The target is a transglycosylase SLT domain-containing protein from a Gammaproteobacteria bacterium.

Target sequence: MKKIITFILLISLPNLSYATDFGSFSCGQIIDFERDNNKAQMYAISLWFAGYIEGRNIETGEKKFILADPEALYALLEKECREKPDFNSFFVASRVYNRGY

Starting binder sequence: MSEELIEKVKERIKEAKEEFDKSDSPEEDREIILRMLGFMAVYADYLKRAKNRKEFLAELQKLQGKARGRSADARAILNEMIDLFLNAIRQ

Predicted starting complex, target first:
Amino acid sequence: MKKIITFILLISLPNLSYATDFGSFSCGQIIDFERDNNKAQMYAISLWFAGYIEGRNIETGEKKFILADPEALYALLEKECREKPDFNSFFVASRVYNRGY
Amino acid sequence: MSEELIEKVKERIKEAKEEFDKSDSPEEDREIILRMLGFMAVYADYLKRAKNRKEFLAELQKLQGKARGRSADARAILNEMIDLFLNAIRQ
Repeated sequence: MKKIITFILLISLPNLSYATDFGSFSCGQIIDFERDNNKAQMYAISLWFAGYIEGRNIETGEKKFILADPEALYALLEKECREKPDFNSFFVASRVYNRGY
Repeated sequence: MSEELIEKVKERIKEAKEEFDKSDSPEEDREIILRMLGFMAVYADYLKRAKNRKEFLAELQKLQGKARGRSADARAILNEMIDLFLNAIRQ
């Protein structure tokens, strides 16, 4: 109860959007990096997503995406970001992971 | 574990990304840090779920082992994040 009330209060603050980002990238960034052919940042995002997948596989007990390469991981995030351009990588990564591909 | 410790872990993950983005660390060190950041993003929301904590710790220790021989900045970030994670579990 007390923890839920505290979390709800923090959600009402302007900076709580950062609490849900967890070191993520915006979908605008992901779309812009692909448009601008920014290979270094595209690789950075794919590595972040690989770490996310590792954590989710531990949480769920599943073995999703274990053979995906960085280009495939980026393409999955970028595709989902085009559907939800106002999201960030944490939210779209969760959607991609839950869907399975 | 307390809500305060969970929020400290989330805040430290955000700060570590900002510190890494400013770093001139070698690309291999960046790979390890970026994977850690994505990994910790999952765990920060599930800190009170105990059933997979041992596996999360084992994976963090494996990443810490891969960081040996890397830049001092990469080792410092990894060690700090692991310490924050361990403190959150113990509280």

All structures and binding changes described here come from computer prediction, not from laboratory measurement.

## Mutant 1: G38L

Problem: Does G38L, in the binder's second helix, make predicted binding stronger or weaker?

Solution: Weaker. G38 only grazes target W48, G51 and Y52, and with leucine the binder has no reliable placement. Glycine lacks a side chain, so it probably allows a close approach that leucine obstructs. The starting design remains the running best.

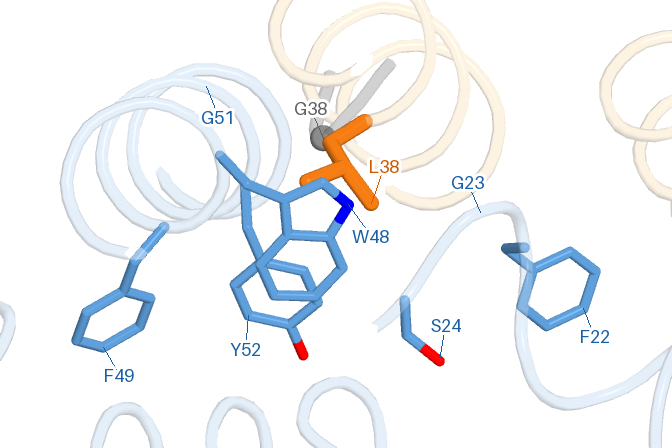
G38L near target W48, G51 and Y52, with the old side chain gray, the new one orange and target residues blue. The close-ups each come from a single predicted structure, whose polar contacts are dashed; the text counts only contacts that most of the models share.

## Mutant 2: A41L

Problem: Is A41L, a turn further along that helix, expected to increase affinity for the target?

Solution: No, a decrease is expected. A41 rests against target F22 and F90, whereas the leucine mutant finds no convincing pose. Leucine suits aromatic neighbors chemically, but there may be room for little more than a methyl group. Alanine stays.

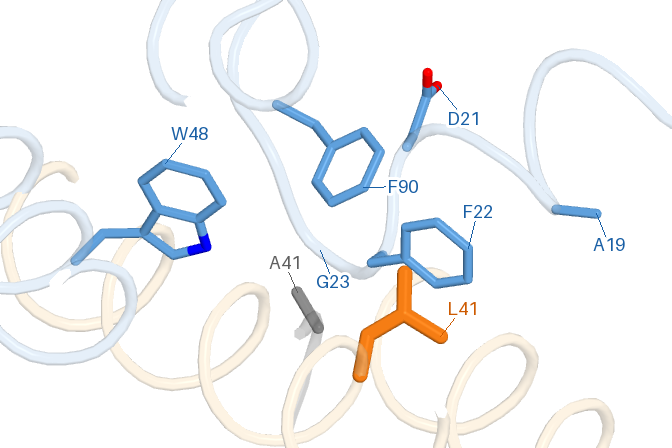
A41L beside target F22, W48 and F90.

## Mutant 3: R35E

Problem: What is the call on R35E in the binder's second helix: keep, cut or indifferent?

Solution: Cut; predicted binding worsens. R35 forms a salt bridge with target E54, and after the charge reversal the complex cannot be modelled with confidence. Repulsion between the glutamates is a plausible cause.

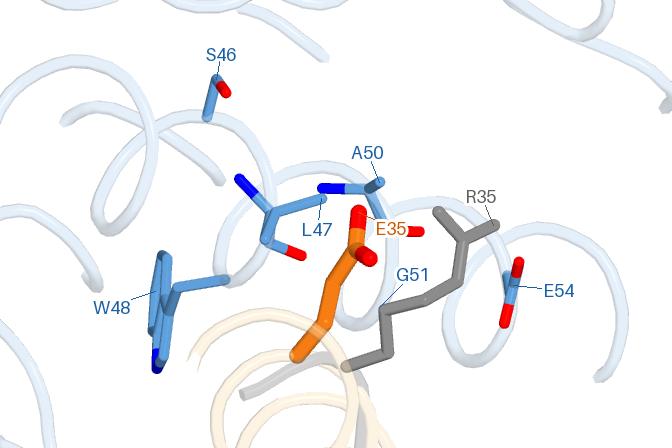
R35E near target L47, G51 and E54.

## Mutant 4: R35K

Problem: Does R35K, at the same position, disrupt the binder's modelled association with the target?

Solution: No, predicted association is greatly promoted. The binder takes a different pose, in which K35 lies against target L47 in place of arginine's salt bridge to E54. Lysine keeps the positive charge, and its slimmer, flexible chain may fit this hydrophobic neighbor better. The original salt bridge appears dispensable. R35K is carried into the running best.

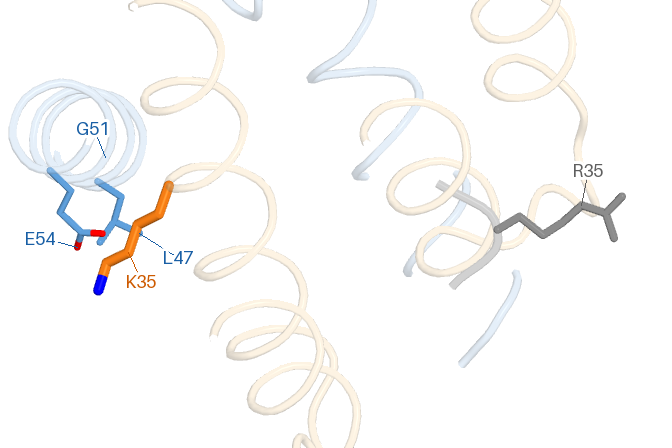
R35K with target L47, G51 and E54.

## Mutant 5: A41H

Problem: Which word fits the predicted binding of A41H, in the binder's second helix: stronger or weaker?

Solution: Weaker, by a wide margin. In the running best, A41 touches target F90, while histidine leaves the binder without a dependable pose. Both a hydrophobic chain and a polar ring have now fared poorly here, which points to size as the obstacle. A41 is retained.

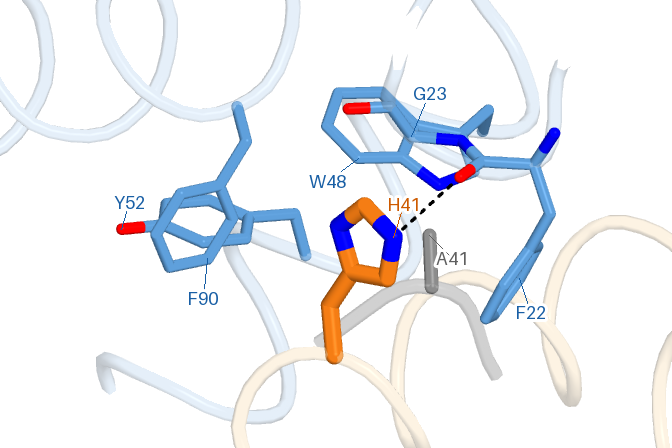
A41H among target F22, W48, Y52 and F90.

## Mutant 6: Q61P

Problem: Should Q61P, in the binder's third helix, be expected to raise affinity?

Solution: No, a large decrease is expected. Neither residue makes lasting contact with the target, yet the pose changes. Proline lacks a backbone amide hydrogen and tends to kink helices, so the harm may come through the binder's own shape. Glutamine stays.

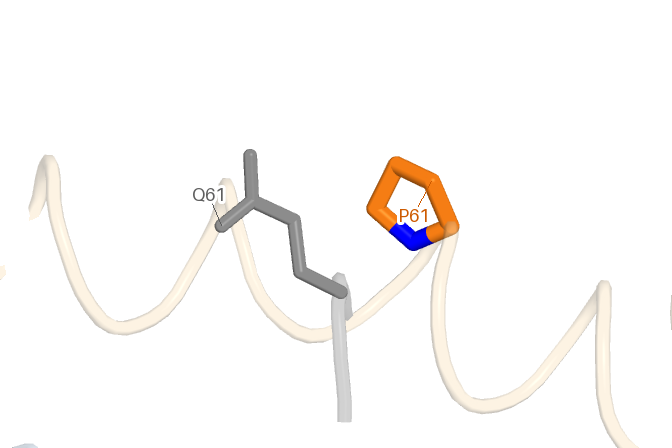
Q61P, with no target residue near enough to draw.

## Mutant 7: L47M

Problem: Keep, cut or indifferent: what is the verdict on L47M in the binder's second helix?

Solution: Cut; computed binding worsens sharply. The binder's L47 leans on target F22, but methionine has no persistent target contact and the binder sits differently. Both are hydrophobic, so leucine's particular shape may be what holds it against the aromatic ring.

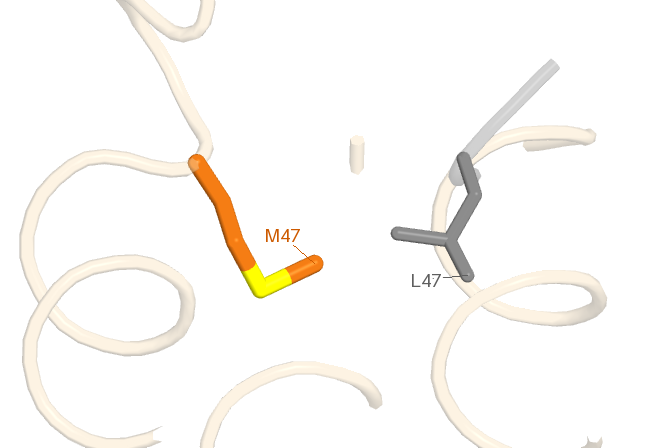
L47M, with no target residue within drawing range.

## Mutant 8: R12H

Problem: Is association with the target predicted to be disrupted by R12H, in the binder's first helix?

Solution: No, it is predicted to improve. R12 makes a salt bridge with target E54 and touches I58. After a shift in pose, H12 hydrogen-bonds to E54 and rests against both residues. Its compact ring may combine polar bonding with a closer fit than arginine offers. R12H joins R35K in the running best.

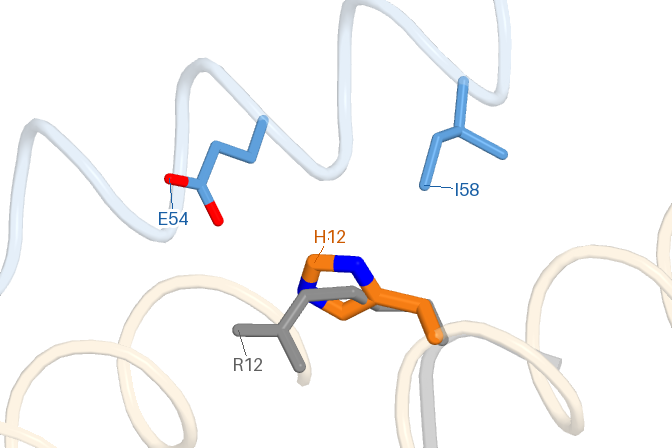
R12H beside target E54 and I58.

## Mutant 9: L5M, K35L and L47V

Problem: With L5M in the binder's first helix and K35L and L47V in its second, is modelled binding stronger or weaker?

Solution: Much weaker in the prediction, with a shifted pose. Binder position 5 keeps its contact with target E59 but loses I58, and position 35 moves from target L47 to A50. The shorter V47 gives up target F22, as methionine did. Lost hydrophobic packing could explain the decline, but no single substitution can be blamed. None is kept.

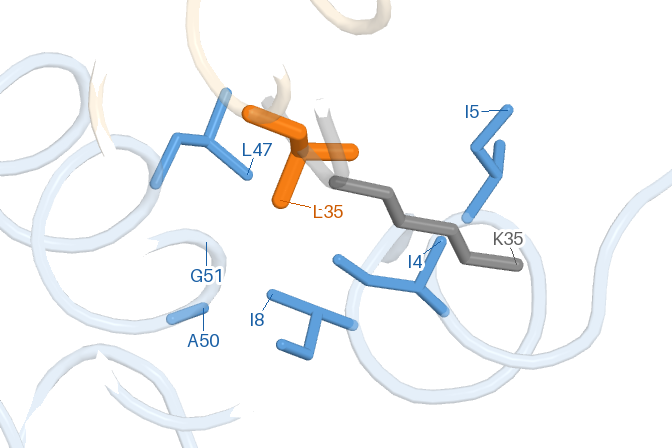
K35L near target I8, L47 and A50.

## Mutant 10: F39R

Problem: Is an increase in affinity expected from F39R, in the middle of the binder's second helix?

Solution: No, a steep drop is expected. F39 lies across target E54, G55 and I58, and the arginine mutant cannot be placed reliably. Although arginine could pair with E54, a flat hydrophobic ring probably covers the exposed glycine and neighboring isoleucine better. F39 stays.

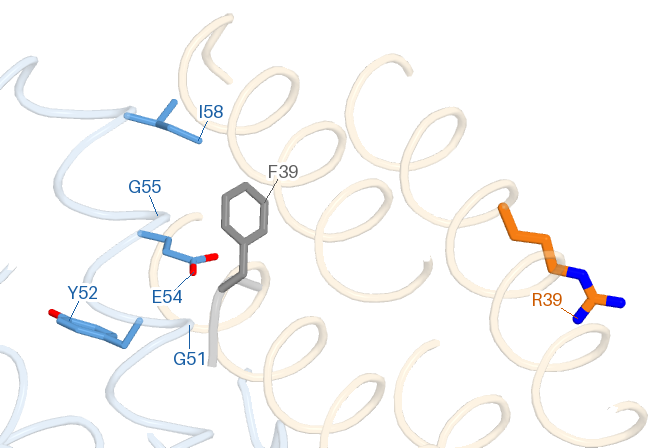
F39R against target E54, G55 and I58.

## Mutant 11: R68W

Problem: Does R68W, in the binder's third helix, earn a keep, a cut or indifference?

Solution: A cut; predicted binding falls heavily. R68 has no consistent target contact, yet tryptophan leaves the binding pose uncertain. The contacts do not explain this result.

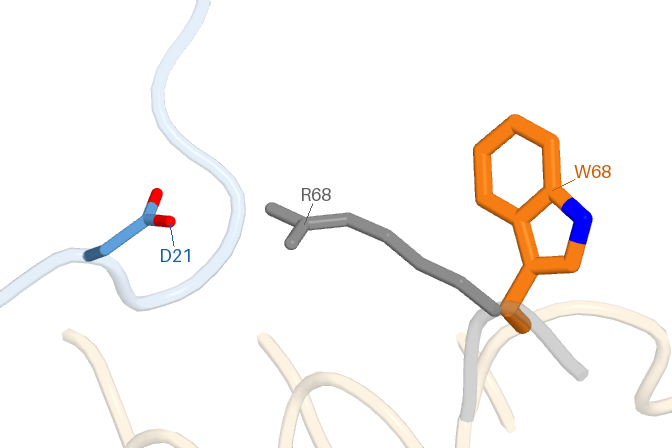
R68W near target D21.

## Mutant 12: Y46F

Problem: Does Y46F, in the binder's second helix, disrupt the computed association?

Solution: Yes, severe disruption is predicted. Y46 only brushes target E59, and F46 loses even that. The pose shifts, and binder L37 parts from target F22. The substitution removes just a hydroxyl, which suggests that this polar tip matters near the glutamate despite the light contact. Tyrosine is retained.

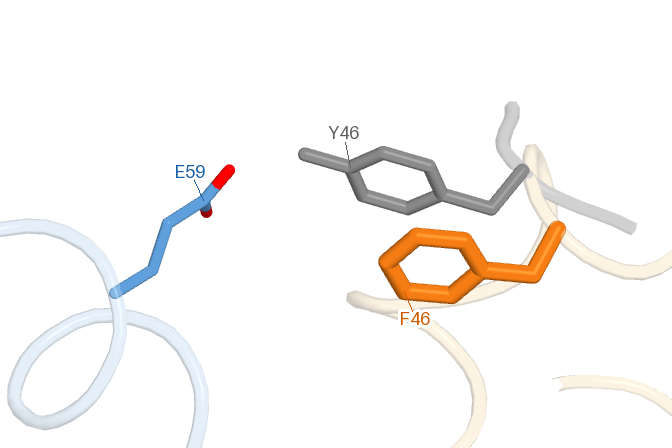
Y46F beside target E59.

## Mutant 13: V42A, F56L and G65A

Problem: Do V42A in the binder's second helix and F56L and G65A in its third give stronger or weaker predicted binding?

Solution: Stronger. A42 meets target Y52, G55 and R56, just as valine does. L56 loses phenylalanine's faint touch on target F22, and position 65 stays free of regular target contact.

As the pose shifts, binder E31 gains a hydrogen bond to target Y43, binder F39 gains a backbone-to-backbone hydrogen bond with target G51, and binder A41 meets target W48. Binder L37 leaves target F22. A smaller residue at 42 may let the helices settle together, and alanine at 65 may steady its helix, but this mutant cannot separate the effects. All three enter the running best.

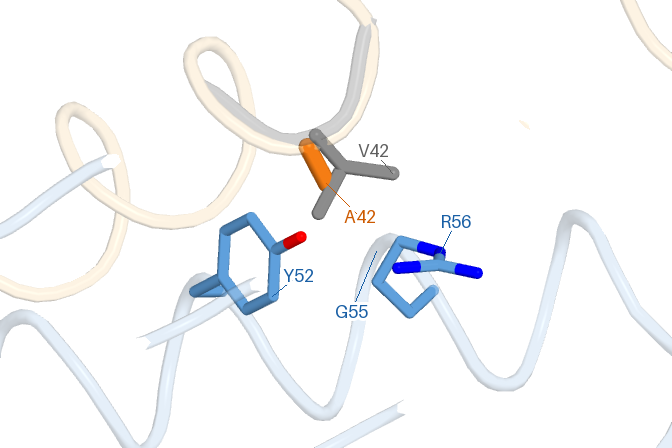
V42A against target Y52, G55 and R56.

## Mutant 14: A42V

Problem: Is restoring the binder's valine with A42V expected to increase affinity?

Solution: No, a decrease is expected. Valine touches the same target Y52, G55 and R56, but the pose shifts: binder A41 loses target W48, and binder A44 trades target F90 for F22. This reversal isolates position 42 and supports alanine's share in the preceding gain, probably because a branched side chain props the helices apart. A42 stays.

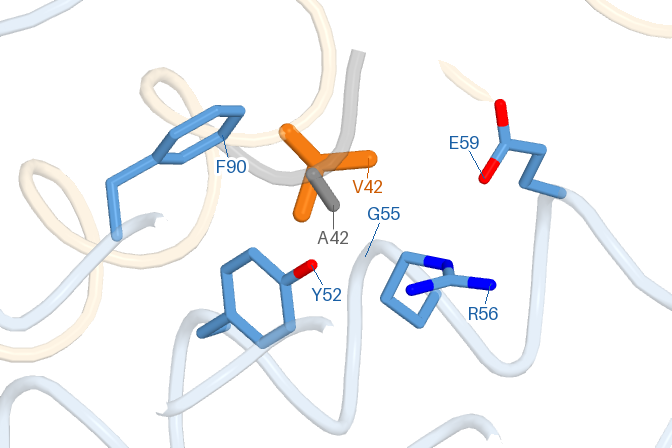
A42V with target Y52, G55, R56 and F90.

## Mutant 15: A42R, Y43H and Q61Y

Problem: What is the call on A42R and Y43H in the binder's second helix, combined with Q61Y in its third?

Solution: Cut; modelled binding is far poorer, and no trustworthy pose emerges. In the running best, A42 fits against target Y52, G55 and R56. Binder Y43 hydrogen-bonds to the backbone of target G55 and lies against G55 and E59, while Q61 makes no stable contact. Arginine may crowd the site and repel target R56, and histidine may fall short of the backbone, but their effects are not separated.

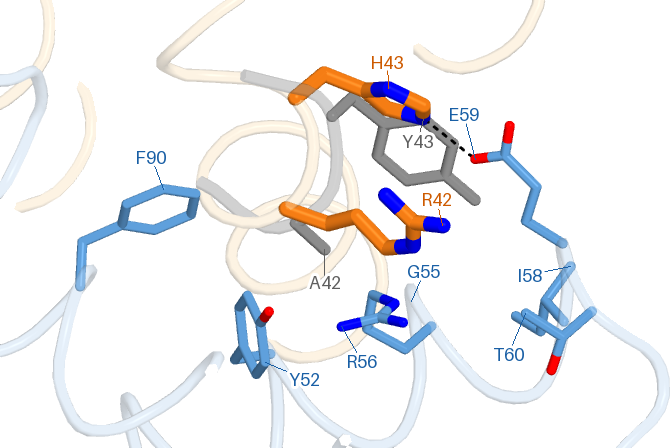
A42R and Y43H near target Y52, G55, R56 and E59.

## Mutant 16: R30F, Q64F and A72G

Problem: Do R30F in the binder's second helix, Q64F in its third and A72G in a loop disrupt predicted association?

Solution: No, predicted association is essentially unaffected. F30 loses arginine's light touch on target A40 and A44, position 64 moves from target I11 to G23, and position 72 has no steady target partner either way.

In the shifted pose, binder K35 gains a salt bridge with target E54, and binder A41 and L57 reach target F22. Meanwhile, binder E31 and Y46 lose their hydrogen bonds to target Y43 and E59, and binder L34 leaves target L47. The gains and losses may cancel. The running best is unchanged.

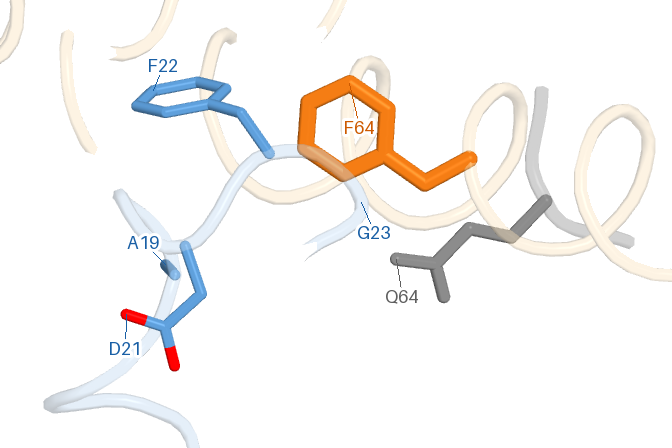
Q64F near target D21, F22 and G23.

## Mutant 17: Y46H

Problem: Stronger or weaker: how is Y46H, in the binder's second helix, predicted to bind?

Solution: Far weaker. In the running best, Y46 both rests on target E59 and hydrogen-bonds to it. Histidine keeps the touch but loses the bond, and the pose is different. Together with Y46F, this suggests that the site needs tyrosine's combination of reach and hydroxyl group. Y46 stays.

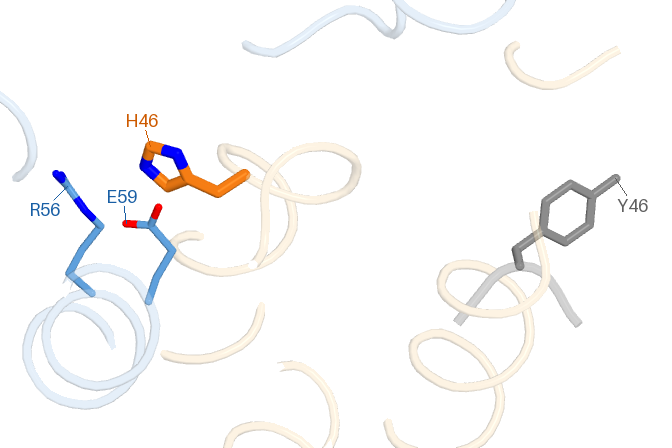
Y46H beside target R56 and E59.

## Mutant 18: A67L

Problem: Is A67L, in the binder's third helix, expected to increase affinity?

Solution: No, little change is expected. A67 has no sustained target contact, and leucine just skims target F7. The pose shifts to bring binder L37 and A41 against target F22, without an evident benefit. This position seems peripheral enough to tolerate the bulk, and the substitution is not carried forward.

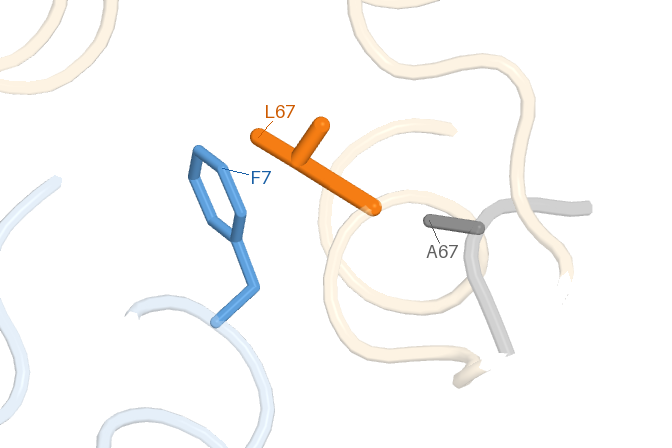
A67L near target F7.

## Mutant 19: F39Y, A42M and R68Y

Problem: Keep, cut or indifferent for F39Y and A42M in the binder's second helix, together with R68Y in its third?

Solution: Cut; predicted binding deteriorates greatly, and the pose becomes unreliable. In the running best, F39 covers target E54, G55 and I58 and shares a backbone hydrogen bond with G51. A42 nestles against target Y52, G55 and R56, and R68 grazes target S12. Crowding by methionine would fit the preference for alanine at 42, but other single substitutions at 39 and 68 also fare badly, so any of the three could contribute.

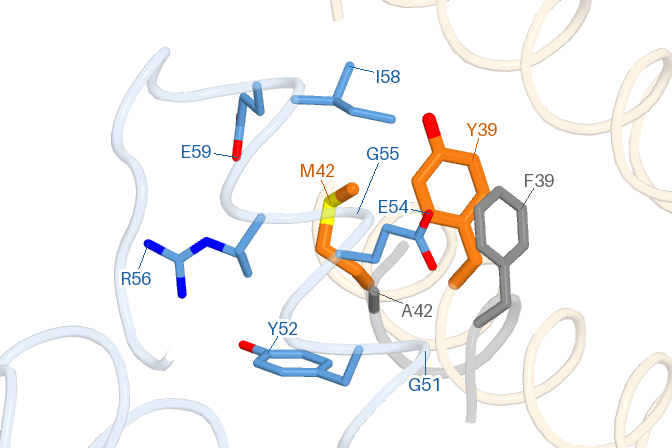
F39Y and A42M among target G51, Y52, G55, R56 and I58.

## What the predictions favor

The best design overall is mutant 13, carrying R12H, R35K, V42A, F56L and G65A. It is predicted to bind far better than the starting design, with a confidently modelled interface.

Final binder sequence: MSEELIEKVKEHIKEAKEEFDKSDSPEEDREIILKMLGFMAAYADYLKRAKNRKELLAELQKLQAKARGRSADARAILNEMIDLFLNAIRQ

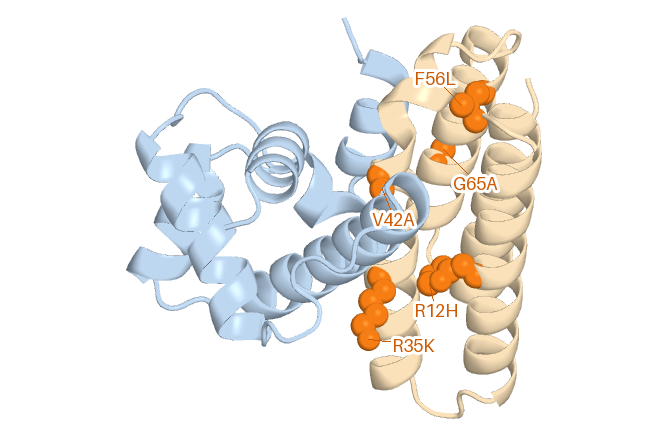
The final complex, with the target pale blue, the binder pale orange and side chains that differ from the start shown as orange spheres.

The predictions favor a binder whose second helix lies close against the target's helical surface from A44 to E59. Small residues suit its center: glycine at binder position 38, and alanine at 41 by target W48 and at 42 by target Y52, G55 and R56. Aromatic residues flank these, with binder F39 covering target E54, G55 and I58, binder Y43 reaching the backbone of target G55, and binder Y46 bonding to target E59.

Around this center, histidine is favored at binder position 12, facing target E54 and I58, and lysine at 35, beside target L47. Leucine is preferred at binder position 47, although it has no target contact in the final model. Binder L5, E31, L34, A44 and Q64 complete the interface but are not tested individually.

The predictions argue against added bulk at binder positions 38, 41 and 42, negative charge at 35, arginine at 39, loss of the tyrosine hydroxyl at 46, proline at 61 and tryptophan at 68. They favor a close fit and well-placed hydrogen bonds over simply adding salt bridges or larger hydrophobic side chains.